Interviewer: The target is a four helix bundle protein from Bacteroidota: MSYDMTDLNNKPLTFFRFEDLRIYHKALDYIFWVQKISQQFPEDADKSLAQGFCDAARQIPLRIAEGSAREKQQFVQYLKEAKSSIRSCLVYATLVHRHGFITDSEEEDSRNQLMEMTKMLGALITSLQKGAMTSQEQYDEDFYPSKNW

The starting design is a 93-residue minibinder: GLTLREILLAFRDLADEYDSAALKEAYISFADFYTQNYGDPDADPSGPYDVEALRDQQDALIAIFIVGDLTDEQREAMREAIEAFRRFIERVQ

Predicted complex (target, then binder):
């Protein structure tokens, strides 16, 4: 099957459109980061701690993916659930840090990734909550740019 | 490739052409972003660009595209505008 090159510089979007979201890929990167650092936990450490941390991280992109198949209001709720999973990851990172399983630098790295994803999800939720009804009213008001552009 | 202002105008043109809440939402979202980062919608910035802000705006447009109630024609037109913005981001990053 030949690819349609007459799309004139269009790139093909994926069949599963949530894969086009940058936040989805940031969440996947965070999962791999958590899996990597969990391998350095001591062999005699509580296995449920590493498993819980990894499980919480996996929920972030899973909620995004499921939400993308829903209507807008439900998508917003699934994005809020992804933010809840980020808070769970923050708790787990604190726990493994206090156990001495990760360094101060690794805890800060985790925190920065979680903060970035929280900001991205917050912006996305805000954009979706501005909604079609508000869009019509704002479109008809002073928000319209100059006629010369 | 298109300038950032030309991409904003592309979204405006789609919102003007089609009776679609999603396309109007996309234009308003991009115009808000543009004003917040460059002040005047008539400005034609040449840089430097806040690449992370550009990428955040890209996700906002994609989210509107995902959940928007769009006809096939409107969806293809919006896809082309989003892709033009993505190419712009690639050029300036």
């Amino acid at each position: 099957m030949s690819y349609d090159m007459t799309d004139l510089n269009n790139k093909p979007l994926t069949f599963f459109r949530f894969e086009d979201l940058r936040i989805y890929h940031k969440a996947l990167d965070y999962i791999f980061w958590v899996q990597k650092i969990s391998q350095q936990f001591p062999e005699d450490a509580d296995k449920s701690l590493a498993q819980g941390f990894c499980d919480a991280a996996r929920q972030i992109p899973l909620r995004i993916a499921e939400g993308s198949a829903r209507e807008k209001q439900q998508f917003v709720q699934y994005l809020k659930e992804a933010k809840s999973s980020i808070r769970s990851c923050l708790v787990y990172a604190t726990l493994v840090h206090r156990h001495g399983f990760i360094t101060d630098s690794e805890e800060e790295d985790s925190r920065n990734q979680l903060m970035e994803m929280t900001k991205m999800l917050g912006a996305l939720i805000t954009s979706l909550q501005k909604g079609a009804m508000t869009s019509q009213e704002q479109y008809d008001e002073d928000f319209y740019p100059s006629k010369n552009w | 490739g298109l300038t950032l202002r030309e991409i904003l105008l592309a979204f405006r043109d789609l919102a003007d052409e089609y009776d679609s809440a999603a396309l109007k939402e996309a234009y308003i979202s991009f115009a808000d972003f543009y004003t917040q980062n460059y002040g005047d919608p008539d400005a034609d910035p040449s840089g430097p660009y806040d690449v992370e802000a550009l990428r955040d705006q890209q996700d906002a447009l994609i989210a509107i595209f995902i959940v928007g109630d769009l006809t096939d024609e409107q969806r293809e037109a919006m896809r082309e505008a989003i892709e033009a913005f993505r190419r712009f981001i690639e050029r300036v990053q």

Where do they meet?

Designer: The binder's third helix lies against target residues R17 to I23, S68, K72, F75, L124 and L128. Its first two helices meet the stretch from K130 to W149, and its fourth reaches K11 and L13. Every structure and binding effect here is a computed prediction, not a measurement.

Interviewer: Each mutant is compared with the baseline, the best design so far. If we make A63S in the binder, do we lose affinity?

Designer: No, predicted affinity is kept. A63, in the third helix, rests against the target's L124 and L128, and serine does too. A small hydroxyl seems tolerable there, but the baseline stays.

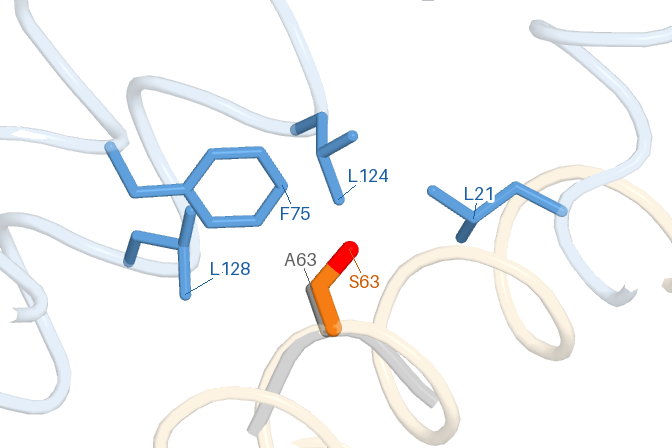
A63S near the target's L21, F75, L124 and L128, with the old side chain gray, the new one orange and target residues blue. Throughout, dashed lines are the polar contacts of just the one model drawn; the text follows the consensus of the predictions, so the two can differ.

Interviewer: True or false: the D42N mutant binds less tightly than the baseline.

Designer: False; predicted binding is roughly equal. D42, in a loop, only grazes the target's S146 and W149, while asparagine lies against W149 and hydrogen-bonds to it. Elsewhere, binder D16 gains contact with target Y144, but binder Y27 loses target Y139. These may offset each other, and we keep D42.

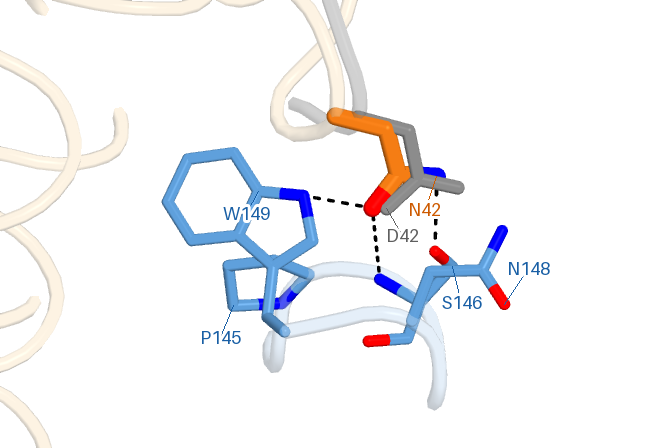
D42N beside the target's P145, S146, N148 and W149.

Interviewer: Does combining L8Q, D32A and D42E sacrifice binding strength?

Designer: No, modelled strength is preserved. Neither leucine nor glutamine at position 8, in the first helix, holds a steady target contact, and E42 has none either. D32A, in the second helix, removes a salt bridge to the target's K130. The pose shifts, and binder A31 leaves target F143. The bridge may be dispensable, though the other changes could mask its loss. None is adopted.

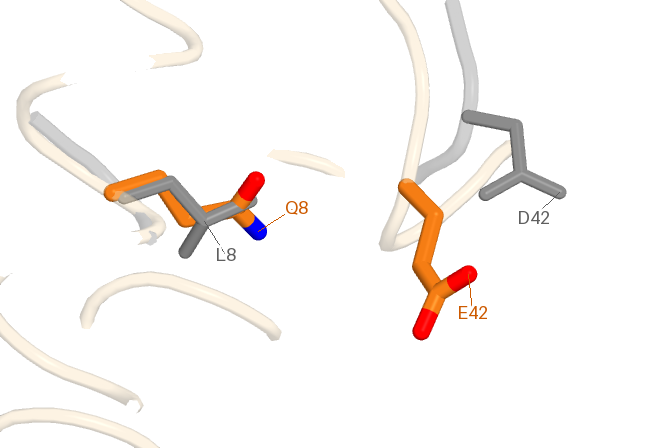
D42E and L8Q, with the old binder laid onto the new pose and no target residue near enough to draw.

Interviewer: Label the mutant with R12E, E25K and I66A as gain, loss or neutral.

Designer: A predicted loss, with no reliable placement of the binder. In the baseline, R12 touches the target's Y144, E25 forms a salt bridge with its K72, and I66 sits against its R17, L21 and S68. Lysine at 25 could repel K72, and alanine at 66 could leave a gap, but the blame can't be divided. We drop all three.

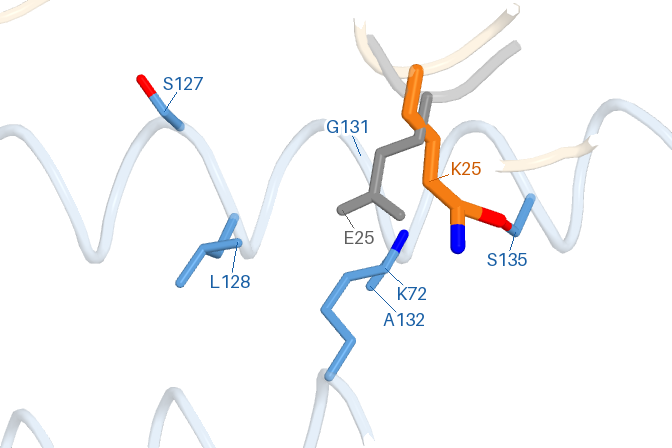
E25K near the target's K72, S127, L128, G131 and S135.

Interviewer: If we make I62N, do we lose affinity?

Designer: Yes, predicted affinity falls. I62, in the third helix, nestles against the target's D20 and L21. The mutant yields no trustworthy complex to inspect, but a polar amide is probably a poor substitute for a hydrocarbon side chain covering L21. Isoleucine stays.

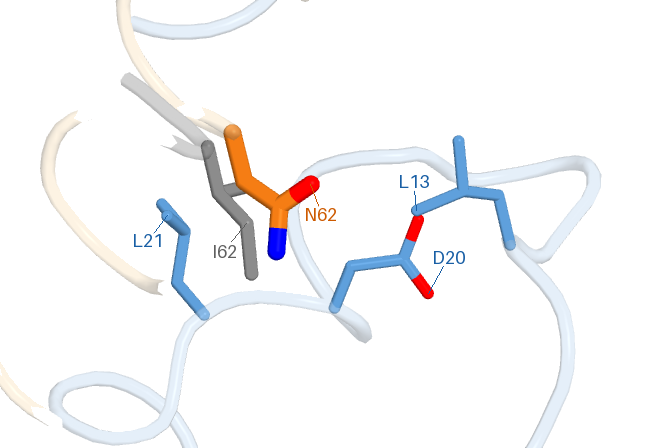
I62N beside the target's L13, D20 and L21.

Interviewer: True or false: the E25F mutant binds less tightly than the baseline.

Designer: False; computed binding is about the same. E25, in the second helix, pairs with the target's K72 and touches G131. Phenylalanine gives up the salt bridge and spreads over the target's S127, L128, G131 and S135. The added packing plausibly makes up for the lost charge pair. The baseline keeps glutamate.

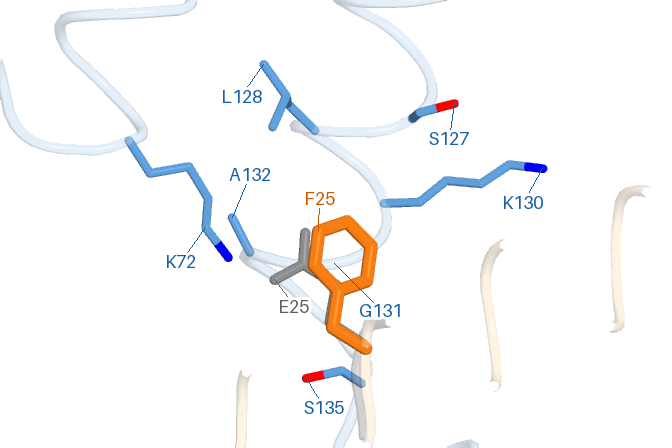
E25F among the target's K72, S127, L128, G131 and S135.

Interviewer: Does A63E sacrifice binding strength?

Designer: Yes, predicted strength drops sharply, and the binder finds no dependable position. Alanine and serine both fit against the target's L124 and L128. Glutamate is longer and charged, so it probably crowds those leucines while burying a charge that prefers water. We keep alanine.

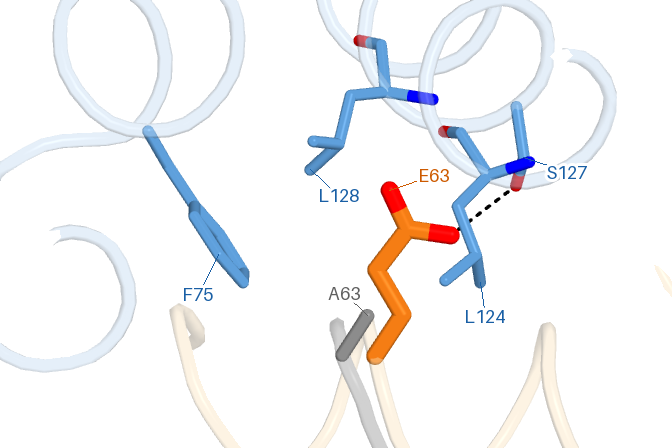
A63E near the target's F75, L124, S127 and L128.

Interviewer: Is E52R a gain, a loss or neutral?

Designer: Neutral, by prediction. E52, in the third helix, forms a salt bridge with the target's R22 but sits near its like-charged E116. Arginine pairs with E116 instead. With both charges on offer, either sign seems to find a partner, and the baseline is unchanged.

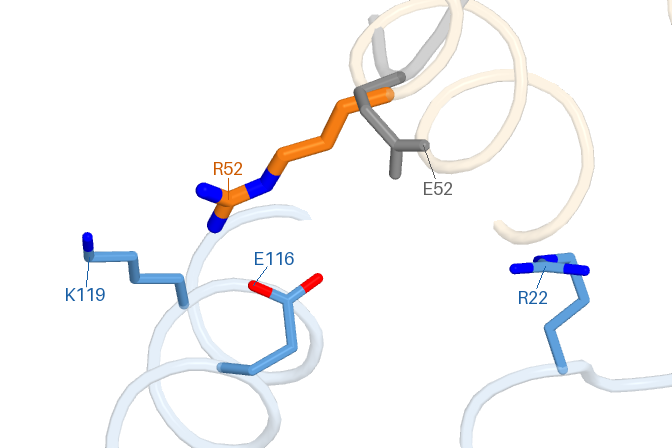
E52R with the target's R22, E116 and K119.

Interviewer: If we make D32E, do we lose affinity?

Designer: No, affinity is expected to hold. The longer acid keeps the salt bridge to the target's K130. Binder Y27 and I28 lose contact with target Y139, and binder A31 with target F143, at no evident cost. This mutant isn't carried forward.

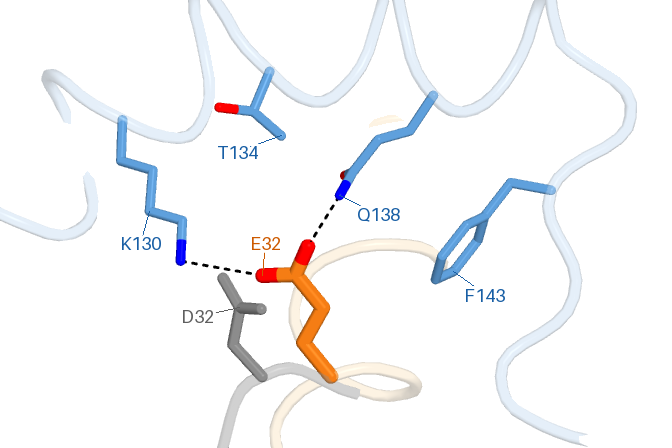
D32E near the target's K130, T134, Q138 and F143.

Interviewer: True or false: the mutant with A31R, D32E and F65L binds less tightly than the baseline.

Designer: False; it is predicted to bind more tightly. A31, in the second helix, touches the target's F143, whereas arginine has no steady partner. E32 keeps the bridge to K130. F65, in the third helix, lies against the target's L13 and R17, which leucine only brushes. Binder A15 also loses target Y139. These contacts don't explain the gain. D32E alone is neutral, and neither other change is isolated. All three enter the baseline.

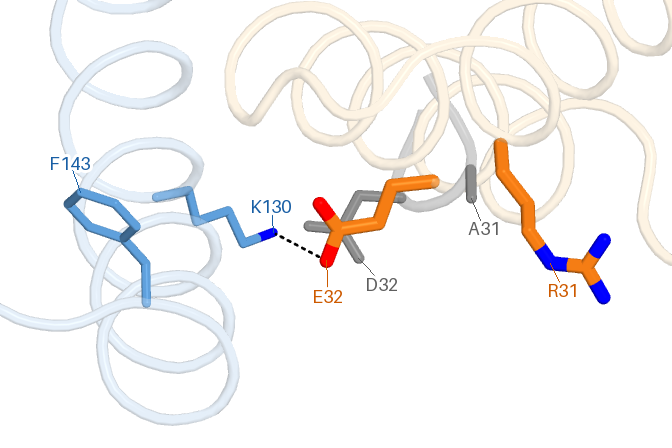
D32E and A31R beside the target's K130 and F143.

Interviewer: Does E83F sacrifice binding strength?

Designer: No, predicted strength is preserved. E83, in the fourth helix, skims the target's P12 and L13, and phenylalanine only skims K11 and P12. Binder A15 regains target Y139, but the ring itself seems to find little surface to cover. We keep E83.

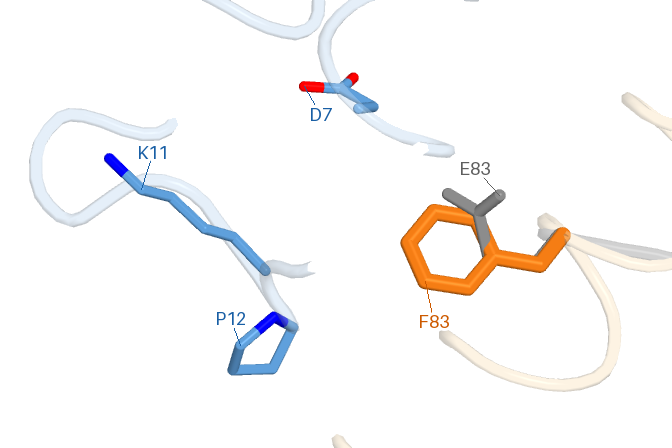
E83F near the target's D7, K11 and P12, with the old binder laid onto the new pose.

Interviewer: How would you label A21S: gain, loss or neutral?

Designer: Neutral in the prediction. Neither alanine nor serine at this second-helix position keeps a contact with the target, which may be why the hydroxyl matters little. Binder A15 again picks up target Y139, but the baseline stays.

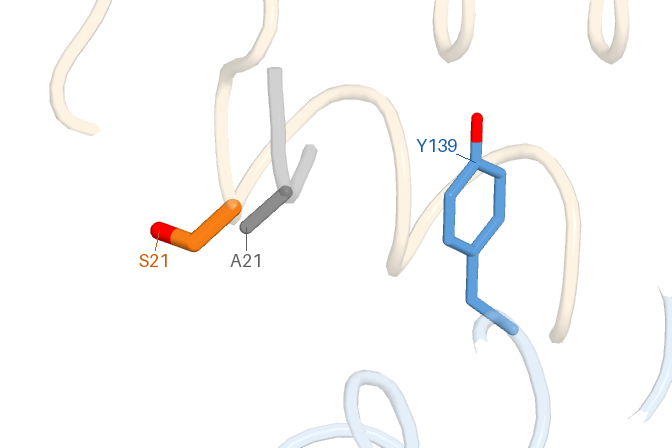
A21S near the target's Y139.

Interviewer: If we make A60V, do we lose affinity?

Designer: No, we gain predicted affinity. A60, in the third helix, hardly reaches the target's L124 and S127. Valine settles against both, so its extra methyl groups probably fill spare room. Elsewhere, binder A15 meets target Y139, and the backbones of A15 and D16 hydrogen-bond to that tyrosine. V60 joins the baseline.

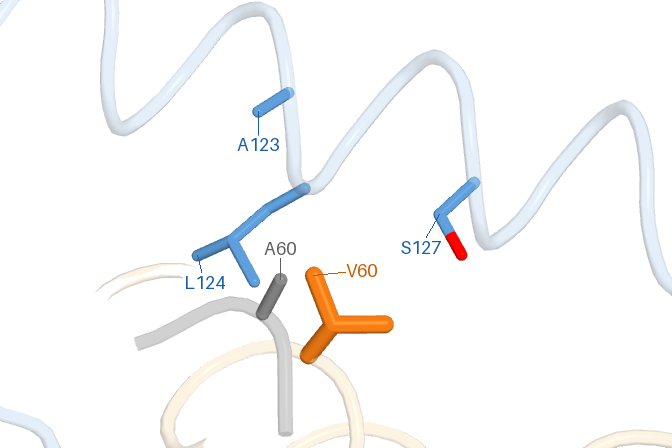
A60V beside the target's A123, L124 and S127.

Interviewer: True or false: the mutant with K24Y, I66E and V67F binds less tightly than the baseline.

Designer: True, it is predicted to bind far less tightly, and no convincing arrangement emerges. In the baseline, K24 hydrogen-bonds to the target's Q136 and lies along Y139. I66 covers the target's R17, L21 and S68, and V67 meets its K72 and F75. Tyrosine may break the hydrogen bond, glutamate may bury a charge beside L21, and phenylalanine may be too bulky. We can't separate these effects, and none of the changes is kept.

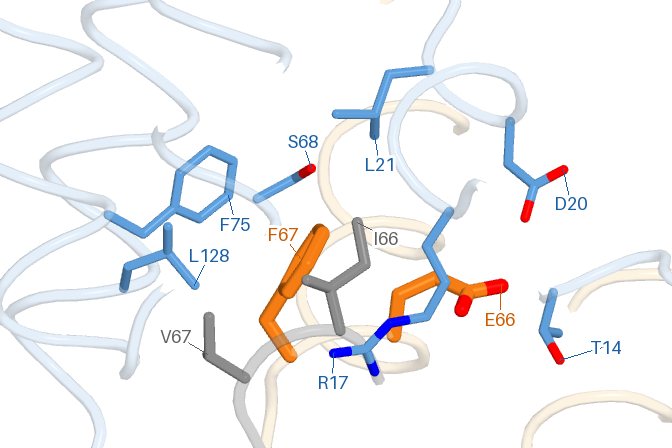
I66E and V67F among the target's R17, D20, L21, S68, F75 and L128.

Interviewer: Does R79W sacrifice binding strength?

Designer: No, predicted strength improves greatly. R79, in the fourth helix, touches the target's L13 but sits near the positive R17. Tryptophan lies against the target's P12, L13 and D20, and hydrogen-bonds to the backbone of K11. It likely helps by removing repulsion while offering a broad ring and a hydrogen-bond donor. Binder A10, K24 and L65 also gain packing with target M5, Q136 and L13, respectively. W79 is kept.

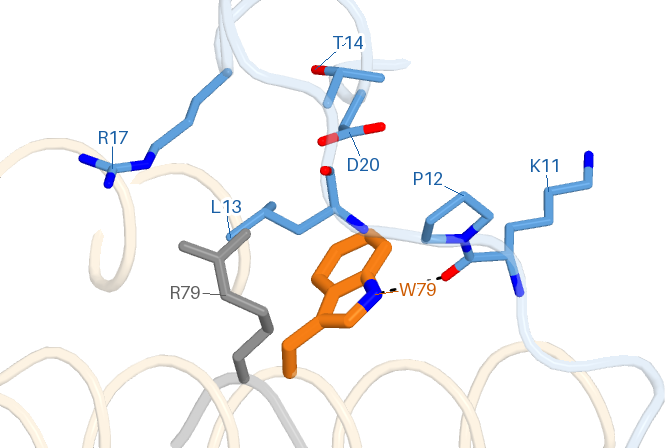
R79W among the target's K11, P12, L13, R17 and D20.

Interviewer: Which design is best overall?

Designer: That last mutant, carrying A31R, D32E, A60V, F65L and R79W: GLTLREILLAFRDLADEYDSAALKEAYISFREFYTQNYGDPDADPSGPYDVEALRDQQDVLIAILIVGDLTDEQREAMWEAIEAFRRFIERVQ

It is predicted to bind far better than the starting design, with a confidently modelled interface. In this complex, binder R31 forms a salt bridge with target D142, and binder R87 forms one with target D7.

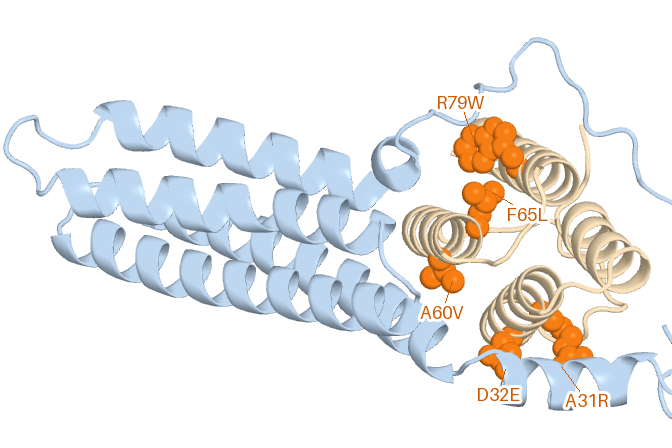
The final complex, with the target pale blue, the binder pale orange and side chains that differ from the start as orange spheres.

Interviewer: What does this target want from a binder?

Designer: The predictions favor a closely fitted, largely nonpolar face on the third helix: valine at 60 against the target's L124, isoleucine at 62 against its L21, and a small residue at 63 against its L128. I66 and V67 look worth keeping, though they change only alongside other positions. At 79, tryptophan is strongly favored over arginine, covering the target's P12 and L13 and reaching its K11 backbone.

The binder's first two helices cover the target's Y139, F143 and W149. Salt bridges look more negotiable: position 25 accepts glutamate or phenylalanine, 32 either acid, and 52 either charge. The changes at 21, 42 and 83 offer no predicted advantage. Above all, the predictions argue against a polar side chain like asparagine at 62 and a long, charged one at 63.